# Designing a minibinder against a restriction endonuclease from Pedobacter cryoconitis

The target is a restriction endonuclease from the bacterium Pedobacter cryoconitis, possibly only one domain of it.

Target sequence: MKNTYEQGEAFETLSYNLVQEALNNFKFGLLPSCCKVFKKQPYYSATREKNIVFDISLEVWPEGAERRTLLYLIECKDYRTHKVPIDDVEEFWAKASQVSDMGVKPVMITTSTFQRGAYIFAKNKGIMLIEVDEKLNTNPINLLL

Starting minibinder: MKMIQVDVDRKEKKDKNGNKVSEYTIKVKDVSSEDGEELSATAIDEAVAAALAALLIAYMADDEEGIEEALERLRRAVRKARQ

Folding the sequences together gives this model.
């Protein structure tokens, strides 16, 4: 009974949990104890001279560090009836590429697949694409790199 | 672009002193085709396991920069684990 799981709230919570589970299972190749996962976290854009808010982010903080070394900016799309269109990927890239941080890694996660043009765009811009099954099972998980 | 499947198996073990440790087996498979390559690595230390996962993923993706970064992380993780 998860396909109608109160769409707005459930999907944000499921996306957060999905990212946390993927992290804990080394899907990002990161040490979980060095990472923090957030919802609705703002990150500064010098291009806009203001913050951009991202649905999900994962910050890598080496043990004892006062500064993070990597920033994963993550967007999750739950399209039940169609593939993720290239427009969504381009819009996400435009936002992620404006963040004034070092080591930014843009990631898109979907419960479906991406349009062909979206795969090509993501490859050329260094966007990691992740496909999970409809039940949001992250072990195993499919990474497109 | 390759489709890469990542799977982790965890087993509880005891070290030479009888302390509980987890053994991590990371499997990374190229699932773009039925005959794609599968690689695996096993480690007890979590930081070593995470670095190995990064290395296997980068290797499978032909990501040269990622490979170099993962190798450096692995070297540091191994050095720390030996303390």

The structures and outcomes described here were computed by a structural model, not measured, so they are likely but unverified.

## E to I at position 46

The first design replaced a charged glutamate on the binder's first helix with isoleucine. It scored far below the starting design in the prediction. E46 had rested against the target's F26 and L31. With I46, the model gave no reliable placement of the binder, so no new contacts can be read. Two greasy target residues might seem to welcome isoleucine, and the old contacts do not explain why it fared so badly.

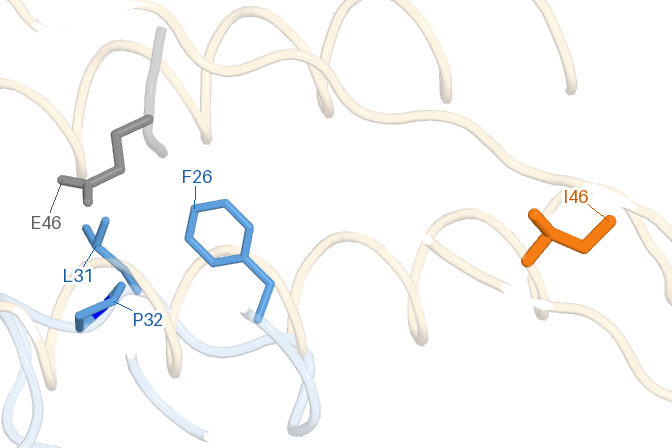
E to I at binder position 46, laid onto the earlier design's pose, with the old side chain in gray, the new one in orange and target residues F26, L31 and P32 in blue. Here and below, any dashes link polar atoms that lie close in one sampled model; the description keeps to bonds found in a majority of the models.

## A to M at position 47

Next door on the same helix, a small alanine became a long, flexible methionine. This design was also predicted to bind far worse than the running best, still the starting design. A47 had sat against the target's L31, and the variant again lacked a trustworthy pose. Methionine is greasy enough for a leucine neighbor, so size is the likelier problem: the spot may have room for alanine and little more.

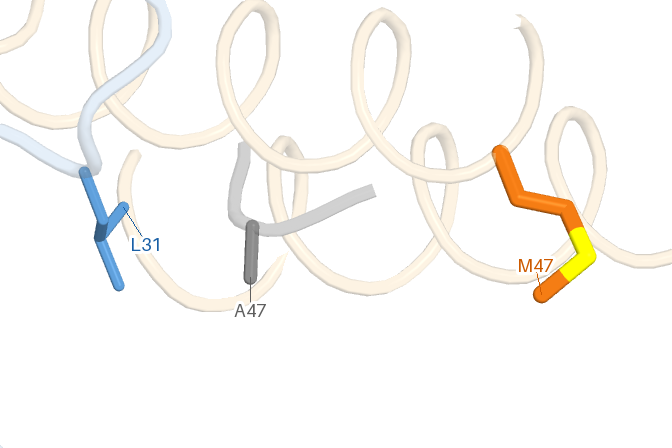
A to M at binder position 47, laid onto the earlier design's pose, with target residue L31.

## A to Y at position 61

Further along the first helix, alanine gave way to the much larger, aromatic tyrosine. The design came out behind the running best in the prediction, though not as far behind as the previous two. Y61 kept the contact that A61 had made with the target's L145. The losses were at the binder's first residue: M1 no longer touched the target's A122, L144 or L145. Tyrosine's bulk may have disturbed that neighboring contact.

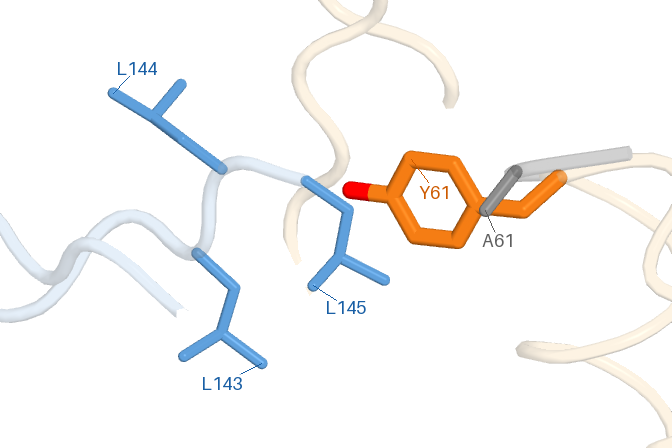
A to Y at binder position 61, with target residues L143, L144 and L145.

## V to Y at position 6, A to M at position 47, A to H at position 54

Three swaps came together here, one on the binder's first strand and two on its first helix. The prediction placed the design far below the running best.

V6 had lain against the target's K27 and L143, and its backbone had hydrogen-bonded to K27 and I141. A47 had touched L31, and A54 had touched G29. None of these contacts could be followed into the variant, because its pose was not dependable. All three new side chains are larger than the old ones, so crowding is a reasonable suspicion. A to M at position 47 had already done badly alone, but the shares of the other two cannot be separated.

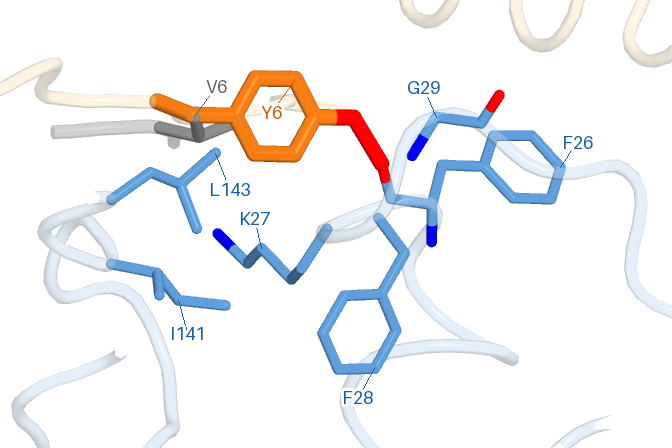
V to Y at binder position 6, from the three-swap design, with target residues F26, K27, F28, G29, I141 and L143.

## I to L at position 4

This swap exchanged one greasy side chain on the first strand for another of the same size. Even so, the design was predicted to bind worse than the running best. The backbone hydrogen bonds between position 4 and the target's L143 survived. What disappeared was a hydrogen bond from the binder's neighboring Q5 to the target's N142. Isoleucine and leucine differ mainly in where they branch, so the strand may be sensitive to side-chain shape here.

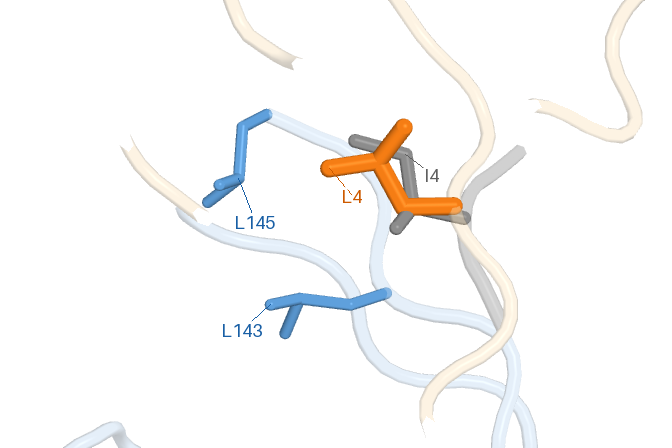
I to L at binder position 4, with target residues L143 and L145.

## E to R at position 46

Position 46 came up again, this time with its negative charge replaced by a positive one on a longer side chain. The design scored below the running best in the prediction, a milder drop than isoleucine had brought. R46 still rested on the target's F26 but lost L31, and the binder's M1 let go of the target's A122. Those losses fit the weaker result, though they do not show why glutamate suits the position.

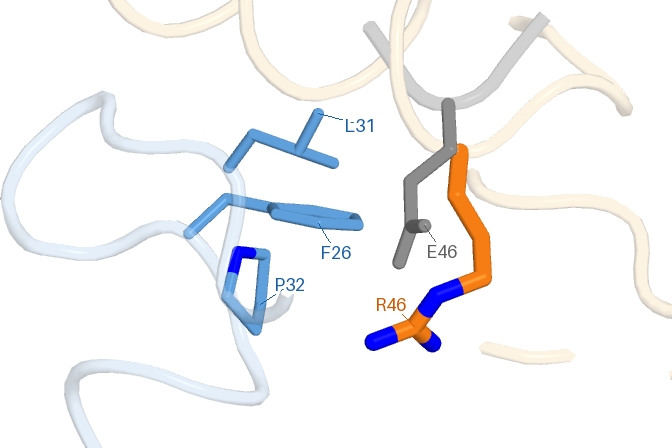
E to R at binder position 46, with target residues F26, L31 and P32.

## I to R at position 26

Here a greasy isoleucine on the binder's second strand became a charged arginine. The design fell far behind the running best in the prediction. I26 had made no steady contact with the target, so there was no direct interaction to lose, and the variant's pose was too uncertain to show a new one. Since the contacts offer no explanation, the harm may lie within the binder, where a charge could be poorly tolerated in place of a greasy side chain.

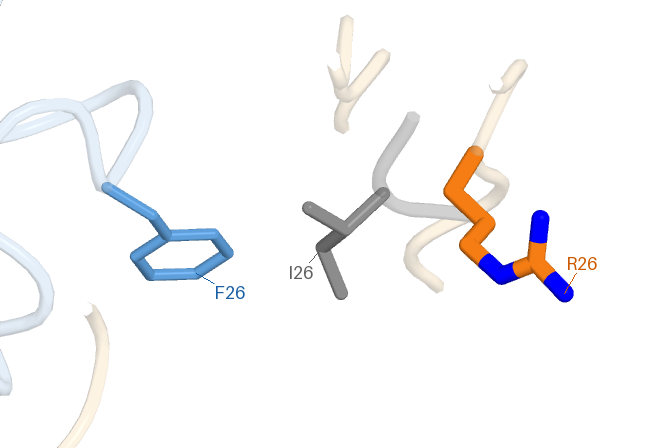
I to R at binder position 26, laid onto the earlier design's pose, with target residue F26.

## I to K at position 4

Back on the first strand, isoleucine was exchanged for lysine, which is long and positively charged. The predicted outcome was far worse than the running best, and a steeper fall than leucine had caused at the same position. I4 had been held to the target's L143 through backbone hydrogen bonds. With lysine, no confident arrangement of the two proteins emerged. The likeliest objection is to the charge, since leucine at least kept the position greasy.

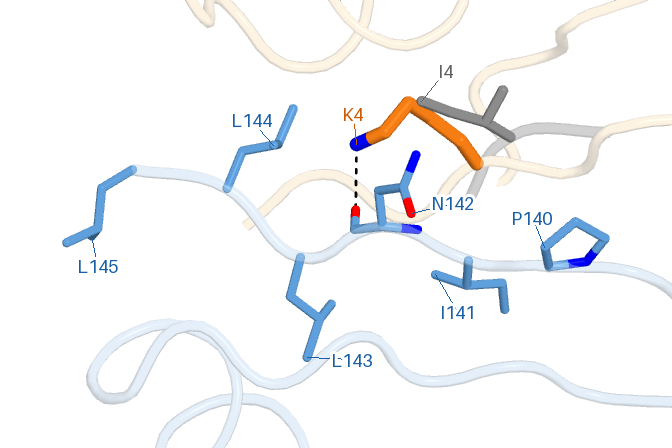
I to K at binder position 4, with target residues P140, I141, N142, L143, L144 and L145.

## R to T at position 10

Near the end of the first strand, a long, charged arginine became a short, uncharged threonine. The design scored level with the running best in the prediction, which therefore stayed in place. R10's side chain had made a hydrogen bond to the backbone of the target's N24, while T10 had no steady contact at all. Losing that bond carried no visible penalty, so it probably contributed little to the predicted binding.

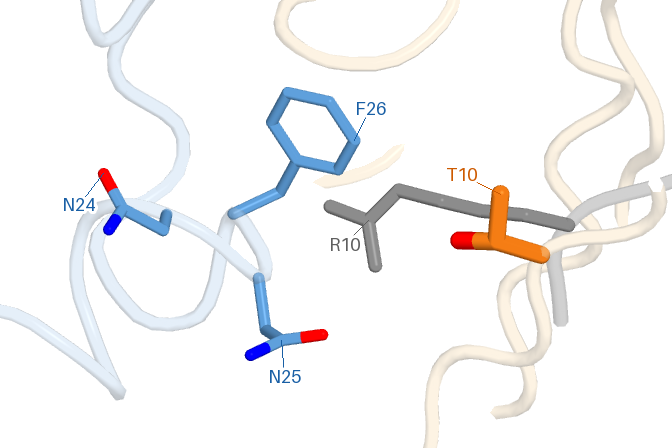
R to T at binder position 10, with target residues N24, N25 and F26.

## V to T at position 8

This swap put a polar threonine where a similarly sized, greasy valine had been on the first strand. The design came out ahead in the prediction and became the running best.

V8 had touched the target's N25 and F26. T8 kept N25, exchanged F26 for K27, and added a side-chain hydrogen bond to the backbone of N25. The backbone hydrogen bond from position 8 to the target's N139 stayed. Elsewhere, the binder's E46 lost its contact with the target's L31. The gain plausibly comes from threonine's hydroxyl group, which can hydrogen-bond where valine cannot.

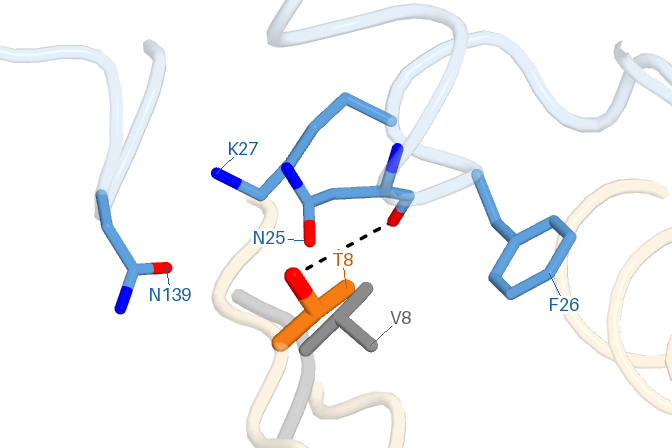
V to T at binder position 8, with target residues N25, F26, K27 and N139.

## M to D at position 3

Starting from the design with T8, this one turned a long, greasy methionine on the first strand into a short, negatively charged aspartate. It was predicted to bind far worse than the running best. M3 had lain along the target's N142 and L144, and the variant gave no pose firm enough to show what D3 did. The target's E131 is close by and also negative, so repulsion between like charges may have contributed.

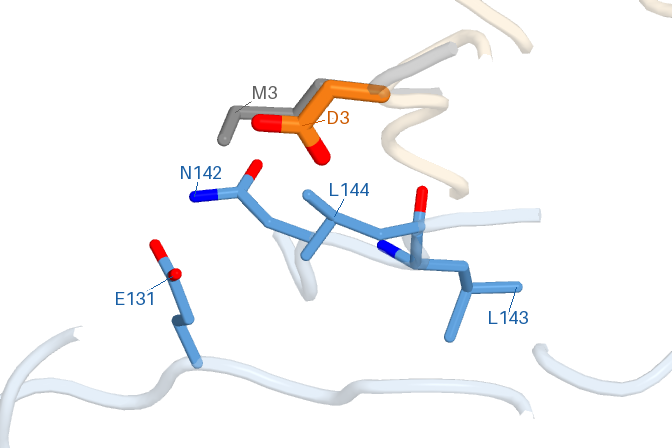
M to D at binder position 3, laid onto the earlier design's pose, with target residues E131, N142, L143 and L144.

## M to K at position 3, D to E at position 7, R to T at position 10

All three of these swaps fell on the first strand. Together they scored above the running best in the prediction, so this design took its place.

K3 kept M3's contacts with the target's N142 and L144 and added a salt bridge with E131, a natural partner for a positive charge. E7 kept D7's negative charge on a longer side chain, but the hydrogen bond to the target's N139 and the firm contact with P140 faded to light touches. T10 only grazed N25. The binder's M1 also gained Y119, and its A50 gained L30.

K3 has the clearest new contact, but no design tested it alone, so the credit remains shared. R to T at position 10 had made little difference by itself in the starting design.

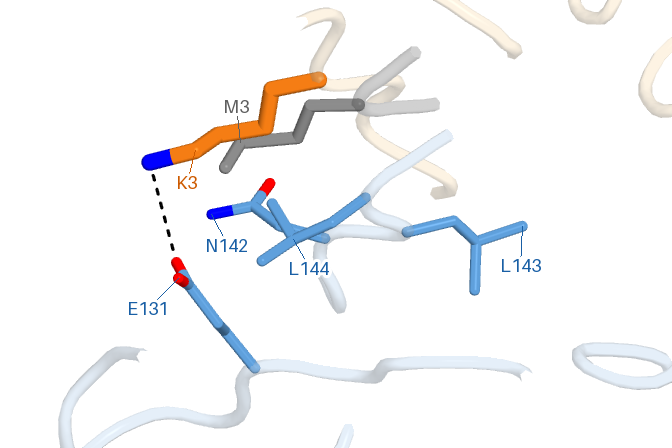
M to K at binder position 3, from the three-swap design, with target residues E131, N142, L143 and L144.

## Q to K at position 5, E to F at position 46, A to M at position 53

This design combined one swap on the first strand with two on the first helix. In the prediction it landed far below the running best.

Q5 had rested on the target's P140 and hydrogen-bonded to N142. E46 had touched F26 and L31, while A53 had only brushed F26 and G29. The variant had no settled pose, so the fate of these contacts is unknown. The set added a charge at position 5 and bulk at position 53, and either might do harm, but nothing here tells the three swaps apart.

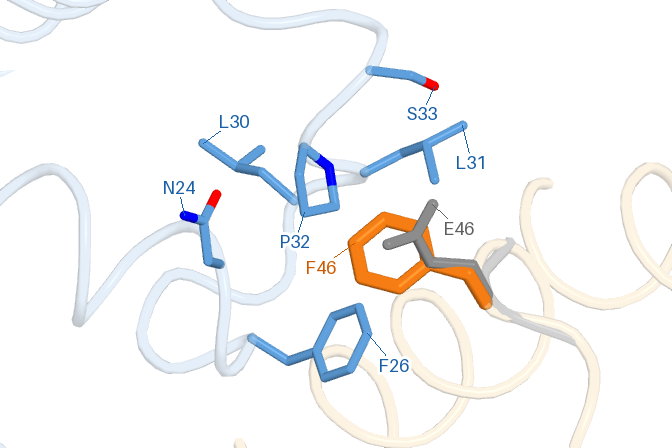
E to F at binder position 46, from the three-swap design and laid onto the earlier design's pose, with target residues N24, F26, L30, L31, P32 and S33.

## A to S at position 53

Alanine 53 was next exchanged for serine, which is only slightly larger but polar. The prediction could hardly separate this design from the running best, which was kept. A53 had lightly touched the target's F26 and G29. S53 settled more firmly against F26, and its side chain hydrogen-bonded to that residue's backbone. The extra bond brought no clear benefit, perhaps because serine gave up other favorable interactions, such as those with water, to form it.

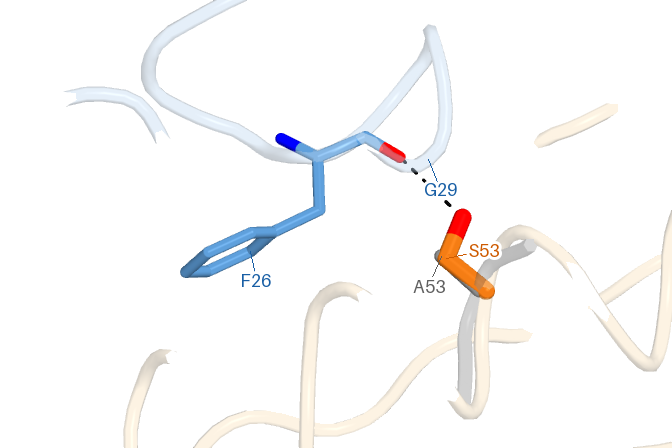
A to S at binder position 53, with target residues F26 and G29.

## L to M at position 56

This swap exchanged one greasy side chain on the first helix for a more flexible one. The design was predicted to bind better than the running best and replaced it. Neither L56 nor M56 made a steady contact with the target, so the interface does not account for the gain. An effect within the binder, such as a slightly better fit among its own side chains, is possible but not shown.

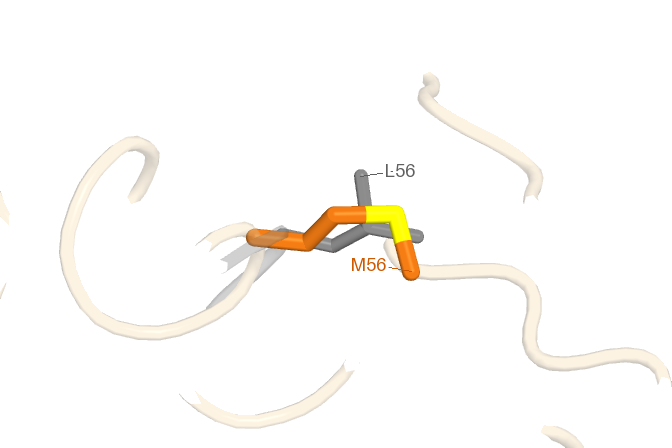
L to M at binder position 56, where no target residue is close enough to be drawn.

## V to A at position 6

On the first strand, valine was trimmed to the smaller alanine. The design dropped far below the running best in the prediction. V6 had touched the target's K27 and L143 and shared backbone hydrogen bonds with I141. A6 kept K27, with a backbone hydrogen bond to it, but lost both L143 and the pairing with I141. T8 shifted from K27 to N25 and F26, and M1 lost Y119. Alanine is probably too small to fill valine's place beside L143.

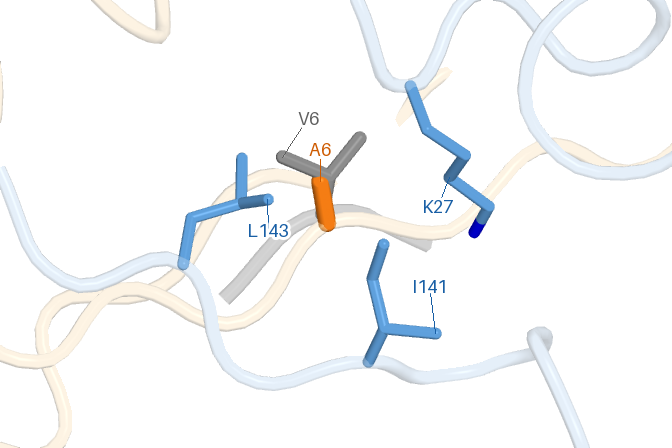
V to A at binder position 6, with target residues K27, I141 and L143.

## The overall best

The overall best was the design that added M56. It carries K3, E7, T8, T10 and M56, and was predicted to bind far better than the starting design.

Best design: MKKIQVETDTKEKKDKNGNKVSEYTIKVKDVSSEDGEELSATAIDEAVAAALAALMIAYMADDEEGIEEALERLRRAVRKARQ

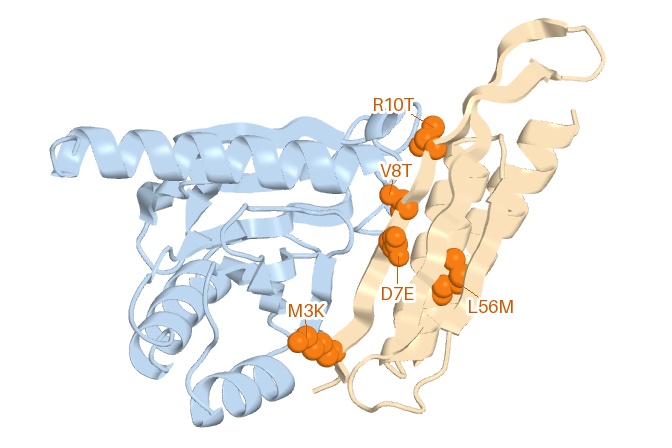
The whole complex, with the target in pale blue, the binder in pale orange and the side chains that differ from the start shown as orange spheres.

## What this target wants from a binder

The predictions favor a binder strand paired with the target's I141 to L145. Binder positions 2, 4 and 6 carry that pairing through their backbones. Isoleucine did best at position 4, where leucine was worse and lysine far worse. Valine is favored at position 6: alanine was far worse, and tyrosine failed only in company.

Along the same strand, a polar side chain able to hydrogen-bond to N25 suits position 8. At position 3, a negative charge is best avoided near the target's E131. Lysine looks promising there, though it was tested only alongside other swaps, and its salt bridge was not among the steady contacts of the overall best. Position 10 tolerates threonine.

The first helix lies against the target's F26 to L31, mostly through small alanines. The predictions favor keeping alanine at positions 47 and 61, where larger side chains did worse. Serine is tolerated at position 53. Glutamate remains the safest choice at position 46, although the contacts do not explain why.

Finally, positions away from the target matter too. Arginine at position 26 was costly and methionine at position 56 helpful, with no steady target contact in either case to explain it.